The target is a GIY-YIG nuclease family protein from Candidatus Bathyarchaeota archaeon.

Target sequence: MSQLRLHQDIAGYIFEGPYLDHQRTPEQDGLYAIISHDGKQYYLLDIGYAKNIKKACQVNPHKECWQQYKQGNIHYAFLKSPDIDTQSYRAIIADIRKKIPKIPCGAPIP

Starting minibinder: EDLEEELLRILGFPLSPEALRAIRRALARGGRRVSLRISWTPDEVRFYLYVDGDPERFFFRARAAR

Folding the sequences together gives this model.
């Protein structure tokens, strides 16, 4: 059976995901987003830049925070493009955190 | 059966039989790239089904529980 790809709109940006299994995340640089939901709305728990998205989803200093604030199962989403550089990724994070100010985990990246 | 259960665990509510049928029909065509875009709004969750990058002629939506 062909694999279904998922995409989710987060503050106007289209992320791939959400996936229950972090194995579906890439070994590439880009943004990762940690999401949960309670059947009524989604909750963005964390968002950050990583040189290796899969590693960041597996091993992360904020994992305890994710578990503390989840409102259901943890899901993984990511945004990557060869045309986006690191500064542009950081600008996207800042824009998302401005539009969604109640993200409980992760520090804003200056 | 993995599709229906996985989407239920991700969304927290079941998709309609019509929505599931549309997704399954798209996947059954084989060799095609199928994407489902999920857009959460305050009043509803919207789903857009894409096959080979082209949107399907219709989308479906579910009302978020209150």
């Amino acid at each position: 059976m062909s694999q279904l790809r998922l995409h989710q709109d987060i503050a106007g940006y289209i992320f791939e995901g959400p996936y229950l299994d972090h194995q579906r995340t890439p070994e590439q640089d880009g943004l990762y987003a940690i999401i949960s939901h309670d059947g009524k709305q989604y909750y963005l728990l964390d968002i950050g830049y990583a040189k290796n998205i899969k590693k960041a989803c597996q091993v992360n200093p904020h994992k305890e925070c994710w578990q503390q604030y989840k409102q259901g199962n943890i899901h993984y989403a990511f945004l990557k493009s060869p045309d986006i550089d690191t500064q542009s990724y950081r600008a996207i994070i800042a824009d998302i955190r401005k539009k969604i100010p109640k993200i409980p985990c992760g520090a804003p990246i200056p | 059966e993995d599709l229906e259960e996985e989407l239920l665990r991700i969304l927290g509510f079941p998709l309609s039989p019509e929505a599931l049928r549309a997704i399954r029909r798209a996947l059954a065509r084989g060799g095609r790239r199928v994407s489902l875009r999920i857009s959460w709004t305050p009043d509803e969750v919207r789903f857009y089904l894409y096959v080979d990058g082209d949107p399907e002629r219709f989308f479906f939506r579910a009302r978020a529980a209150r």

All structures and binding effects described here are computed predictions, and none was measured in an experiment.

The first mutant added E6L, R37H, I38N and A65D to the starting design and ranked far worse. In that template, the binder's E6 formed a salt bridge with target R24, R37 lay against target H7 and I14, and A65 touched target K40. I38 paired its backbone with target H7 and D9. Asparagine favors strands less than isoleucine does and may have weakened this pairing, but the mutant could not be placed reliably on the target.

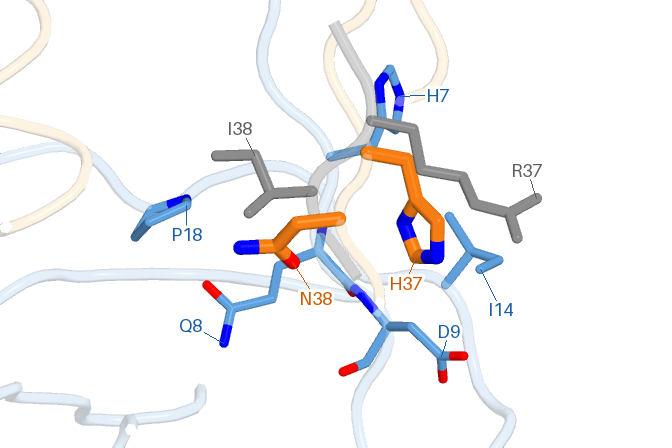
I38N and R37H near target H7, D9 and I14, with the mutant laid onto the template's pose, old side chains in gray, new ones in orange and target residues in blue. Throughout, dashed lines are the polar contacts of just the one model drawn; a bond that most other predictions lack is treated as absent in the text.

With L3G, E6D, L27N and R32L, the binder was predicted to bind far more weakly than the starting template. Its L3 and L27, on separate helices, had both rested against target L4. Glycine and asparagine probably removed much of that hydrophobic cover, although no dependable pose emerged to confirm it.

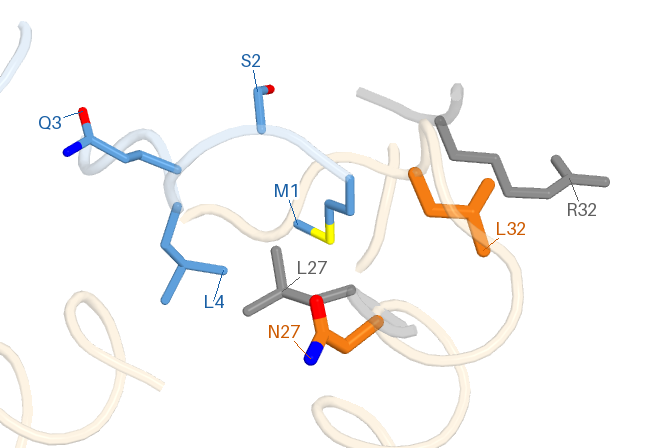
L27N and R32L beside target M1, S2, Q3 and L4.

Combining E6K, R9Q, L36I and R37D also ranked far worse, leaving the starting design as the template. Binder L36 had nestled against target L4 and L6, and R9 against target L20. The mutant's placement was uncertain, but its charge reversals could have set lysine against target R24 and aspartate near target D9.

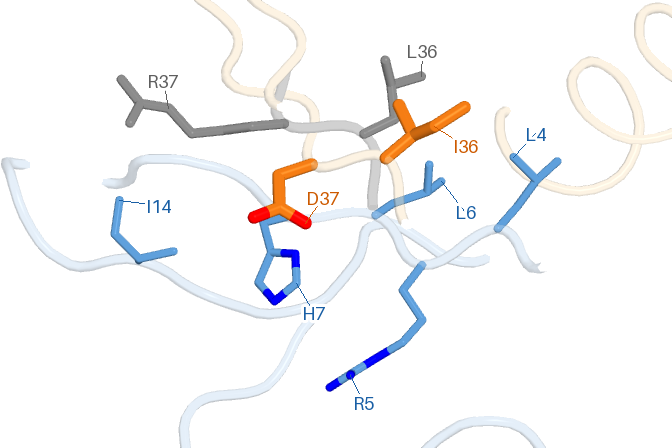
L36I and R37D with target L4, L6, H7 and I14.

The mutant carrying L27V, R33D, R37L and F60V was predicted to bind more tightly and became the template. Binder R33 had lacked a stable partner, whereas D33 formed a salt bridge with target R5. On the binder's first strand, L37 lay against target H7, Q8 and I14, and S35 gained a hydrogen bond to target H7. V27 made less contact than the leucine had, and V60 stayed off the interface. Offering target R5 an opposite charge is a plausible source of the gain, though no mutant isolated it.

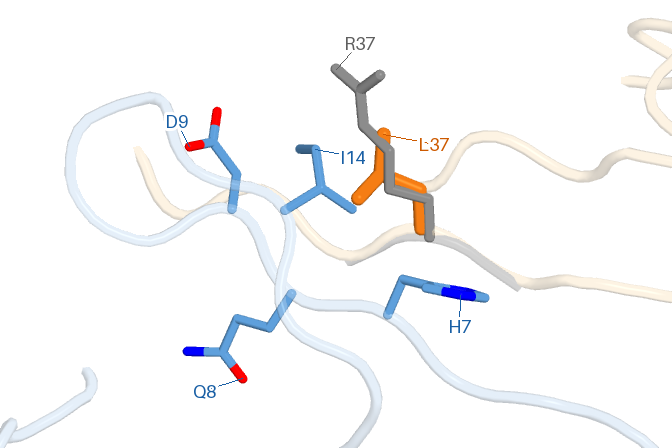
R37L among target H7, Q8, D9 and I14.

S35I with L37R ranked about the same as the new template and was not kept. Binder I35 exchanged the serine's hydrogen bond for packing against target R5 and H7. R37 gave up target Q8 and I14 but formed a salt bridge with target D9. Gains and losses along the strand may have cancelled out.

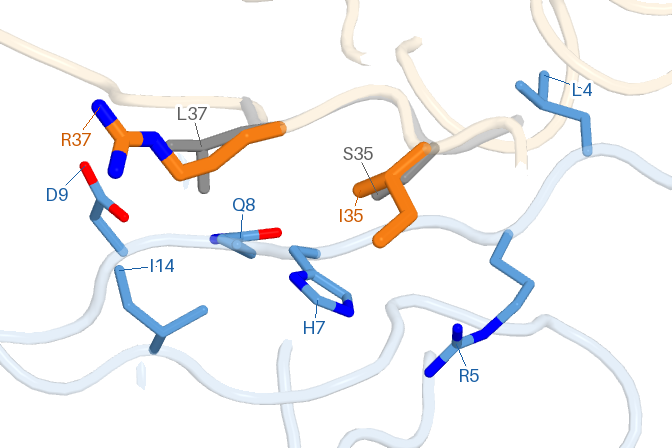
L37R and S35I facing target R5, H7, D9 and I14.

The pair G30P and S39K ranked better, and both mutations were carried forward. Binder S39 had only grazed target D9, while the longer, positively charged K39 lay against that acidic residue. P30, in the loop after the second helix, hardly touched the target, but nearby V27 and R29 gained backbone hydrogen bonds to target S2. Proline may have steadied the loop in a useful shape, though its share cannot be separated from the lysine's.

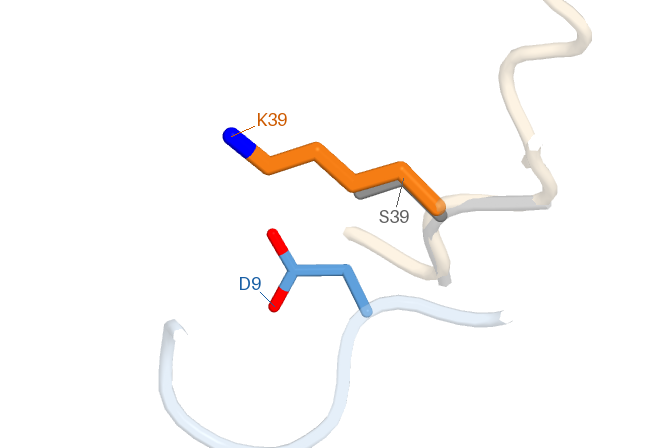
S39K next to target D9.

Introducing R9Q and I38K gave a binder predicted to bind far worse than the template. On the first helix, R9 had contacted target L20 and made a backbone hydrogen bond to target H75; Q9 did neither. K38 preserved the strand pairing and reached target Q8, but binder L7 lost target L6. Both a loosened helix and a charge in place of a hydrophobic side chain could have contributed.

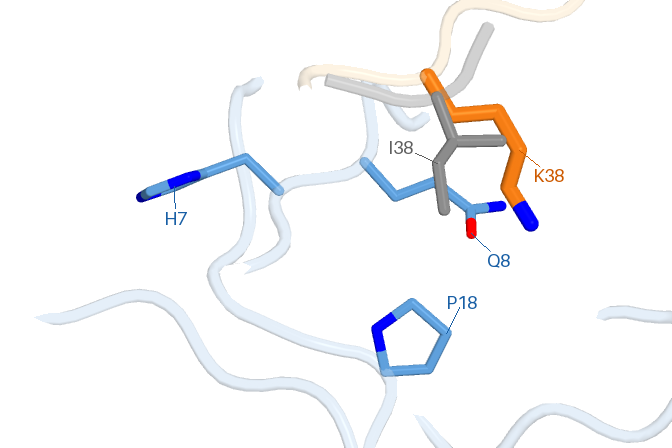
I38K with target H7, Q8 and P18.

A mutant with L7A and S35D ranked worse. Binder D35 kept the hydrogen bond to target H7 and added a salt bridge with target R5. On the first helix, however, A7 no longer reached target L6, and I10 lost target L20. The lost hydrophobic packing may have outweighed the new charge pair, so an attractive contact is best judged alongside everything else that moved.

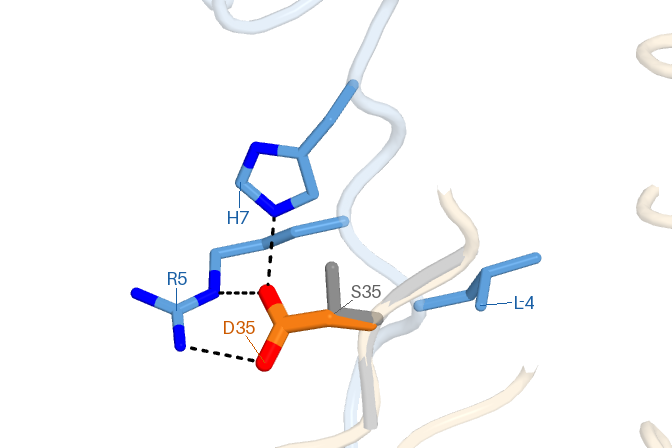
S35D beside target L4, R5 and H7.

Together, L3E, E6Q, L7V and I38H were predicted to make the design bind more weakly. Binder E3 found a salt bridge with target R24, V7 still touched target L6, and H38 kept the strand pairing while reaching target Q8 and P18. Meanwhile, binder R9 and I10 lost their backbone hydrogen bonds to target H75 and H37, respectively, which suggests that the first helix sat less well.

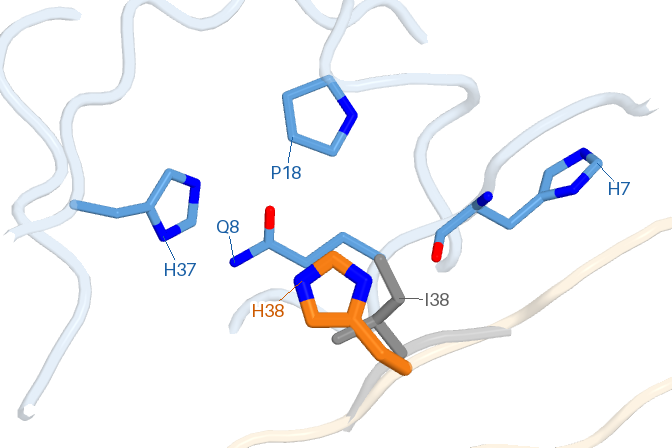
I38H among target H7, Q8, P18 and H37.

The set E1D, L7A, I10A and L11I ranked worse than the template. Binder I10 had covered target P18 and L20, whereas A10 made only a backbone hydrogen bond to target H75. A7 scarcely reached target L6, and D1 lost the contact with target M1. Alanine suits a helix, but it was probably too small to fill this nonpolar patch.

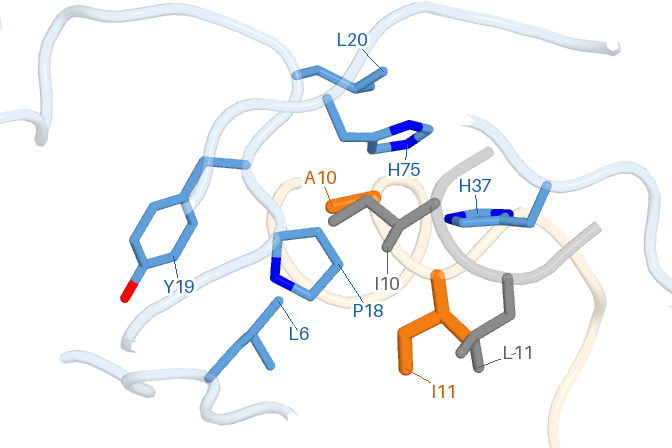
I10A and L11I near target P18, L20, H37 and H75.

When I23A was paired with V27L, the binder was predicted to bind far more weakly. Both positions lie on the second helix. The restored L27 touched target S2, Q3 and L4, but A23 lost the isoleucine's contact with target L4, and binder S35 lost its hydrogen bond to target H7. Because the starting design had accommodated L27, shortening I23 is the likelier cause.

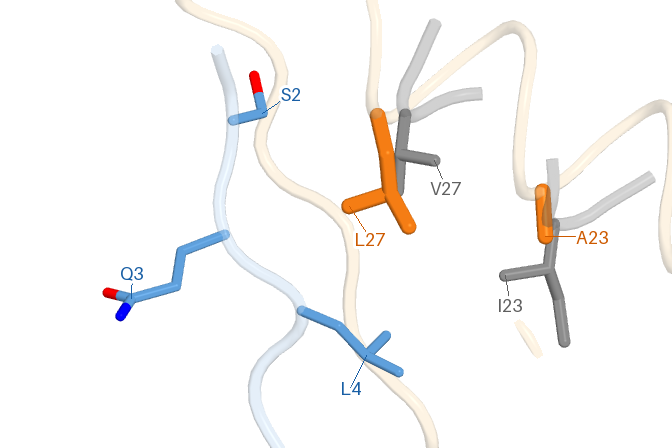
V27L and I23A by target S2, Q3 and L4, with the old binder laid onto the new pose.

I10S with V27Y likewise ranked far worse. Binder Y27 made hydrogen bonds to the backbone of target Q3 and L4, but the backbone bonds from binder positions 27, 29 and 31 to target S2 disappeared. Small, polar S10 also gave up target P18 and L20. The bulky ring may have displaced the target's N-terminal segment while the serine left a hydrophobic surface uncovered.

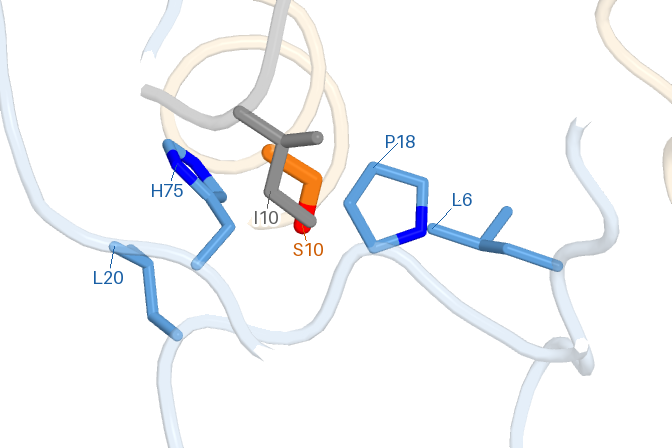
I10S with target L6, P18, L20 and H75.

The mutations E1M, R32Q, D33V and V34F produced a design predicted to bind far worse. In the template, binder D33 paired with the charge of target R5, while V34 bonded to that residue's backbone and leaned on target L4. Valine cannot form the salt bridge, and phenylalanine may have crowded the start of the strand. With no trustworthy pose, the cause remained uncertain.

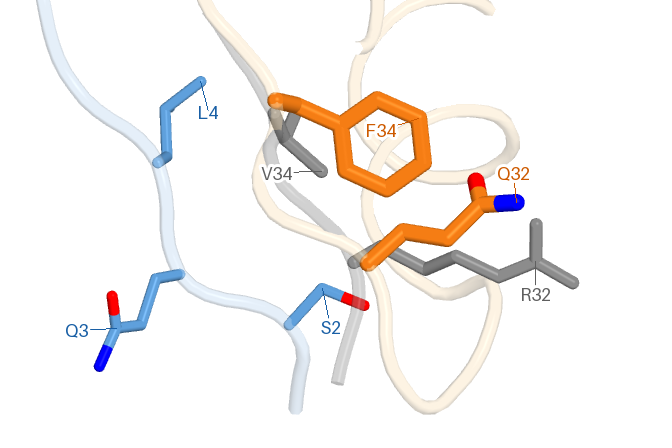
V34F and R32Q near target S2, Q3 and L4.

Another mutant, with E1W, I10R, L37M and R66K, ranked worse. Binder R10 reached target L6 and Y19 and hydrogen-bonded to the backbone of target P18, but did not reproduce the isoleucine's packing against P18 and L20. M37 retained only target H7, while W1 still touched target M1. As with alanine and serine, the result was consistent with a preference for a sizeable hydrophobic residue at position 10.

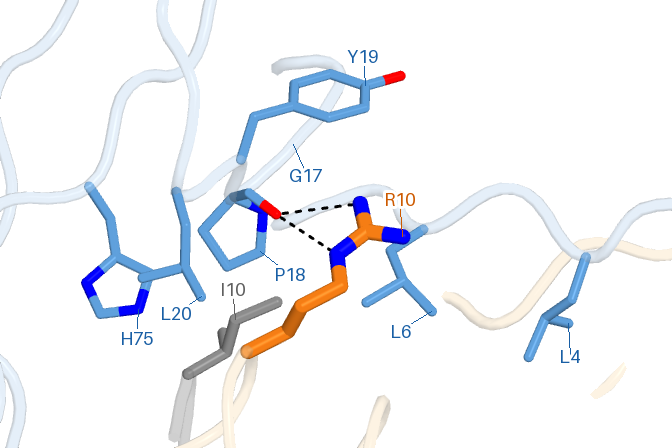
I10R among target L6, P18, Y19, L20 and H75.

The combination of E1Q, R9W, L36V and R61I was predicted to bind far more weakly than the template. Binder V36 kept the backbone pairing with target R5 and H7, but its shorter side chain touched target L4 in place of L6. W9 lay against target L20 and N73 without the backbone hydrogen bond to H75, and neither Q1 nor I61 held a lasting contact. Binder I10, V34 and S35 each lost an interaction too, suggesting a poorer fit along both the first helix and the first strand.

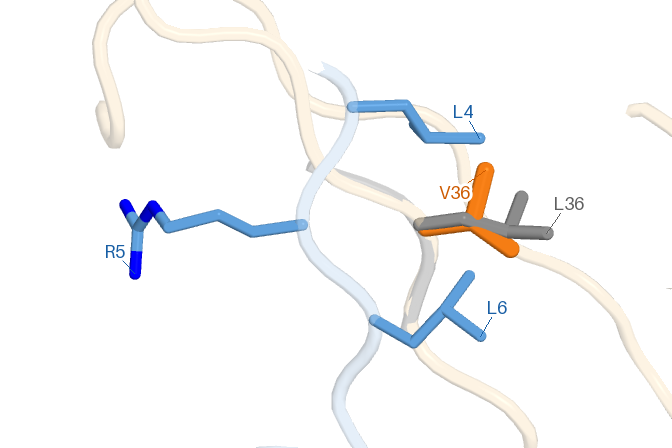
L36V beside target L4, R5 and L6.

With P14R, L37R, T41V and D54R, the binder was predicted to bind better, and this mutant became the template. Of the new residues, only R37 made steady target contacts, trading the leucine's packing against target H7 and Q8 for a salt bridge with D9 while keeping I14. Yet L37R had brought no net gain alongside S35I. The other mutations may have acted through the fold or overall charge, but the contacts did not settle this.

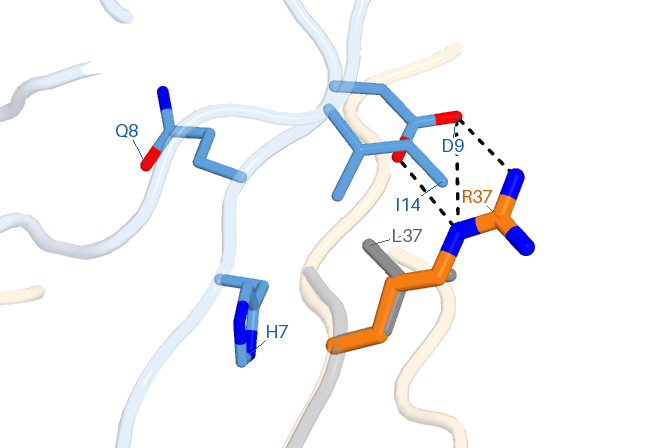
L37R among target H7, Q8, D9 and I14.

W40Y and R63K left predicted binding essentially unchanged, so the template stayed. Binder Y40 lost target K40 but, like the tryptophan, rested against target Q8, H37, Q41 and Y42. R63 had bonded to the backbone of target K40 and leaned on Q41, whereas K63 only brushed them. The smaller aromatic ring appeared sufficient for this patch.

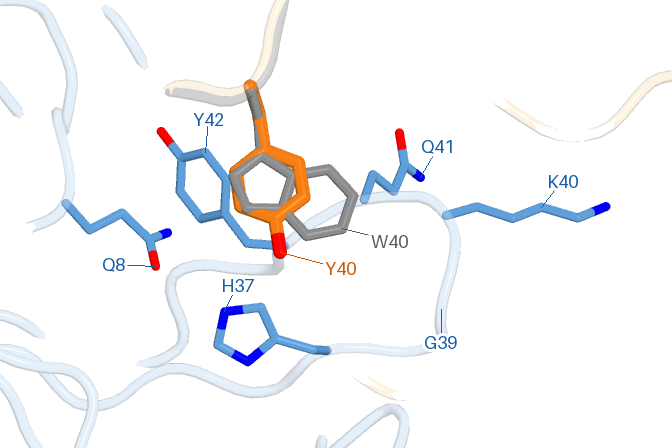
W40Y with target Q8, H37, K40, Q41 and Y42.

A mutant pairing R37L with W40Y ranked about level with the template and was not adopted. Binder L37 gave up the salt bridge with target D9 and regained packing against target H7 and Q8, while Y40 again kept all the tryptophan's partners except target K40. Leucine and arginine thus seemed similarly suited to position 37, hinting that the earlier gain came from among P14R, T41V and D54R.

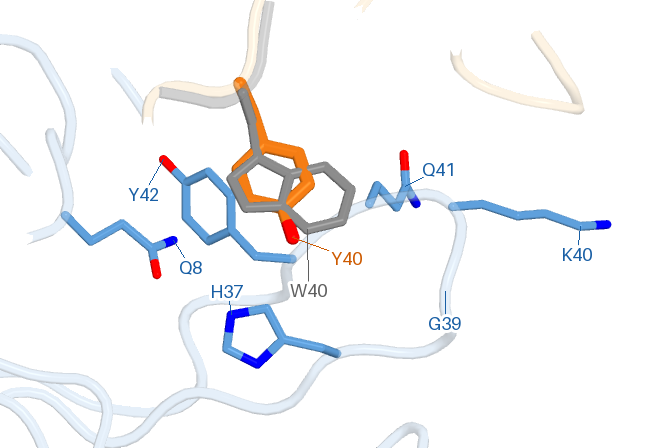
W40Y near target Q8, H37, G39, K40, Q41 and Y42.

The best design overall was the last template, which carried P14R, L27V, G30P, R33D, S39K, T41V, D54R and F60V, with position 37 back at its original arginine. It ranked far better than the starting design, and its interface was predicted with confidence.

Final minibinder: EDLEEELLRILGFRLSPEALRAIRRAVARPGRDVSLRIKWVPDEVRFYLYVDGRPERFFVRARAAR

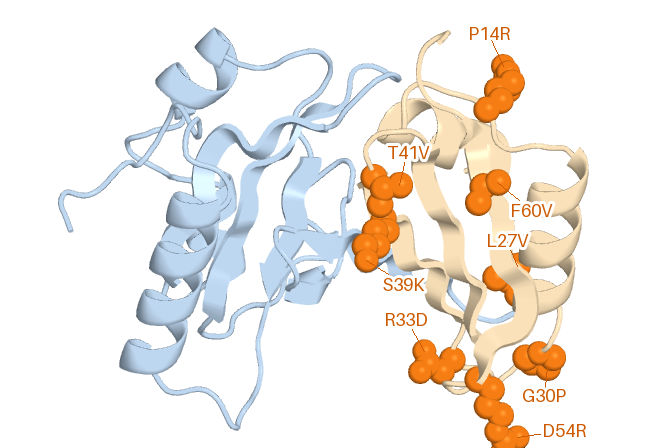
The final complex, with the target in pale blue, the binder in pale orange and the side chains that differ from the start as orange spheres.

Against this target, the predictions favor a binder strand whose positions 34, 36 and 38 pair with the backbone of target R5, H7 and D9, with valine, leucine and isoleucine as the respective side chains. Around it they favor complementary charges: aspartate at 33 for target R5 and lysine at 39 for target D9. Position 37 accepted arginine or leucine, and position 40 tryptophan or tyrosine.

On the helices, the predictions favor hydrophobic cover, with binder L7 on target L6, I10 on target P18 and L20, and I23 and V27 on target L4. They also favor keeping R9 near target L20 and H75, and a loop containing P30 whose backbone holds target S2. Since mutations always came in groups, each preference is an inference. The changes to avoid appear to be shrinking the hydrophobic anchors, placing polar or charged residues at binder positions 10 or 38, and putting bulky rings at 27 or 34.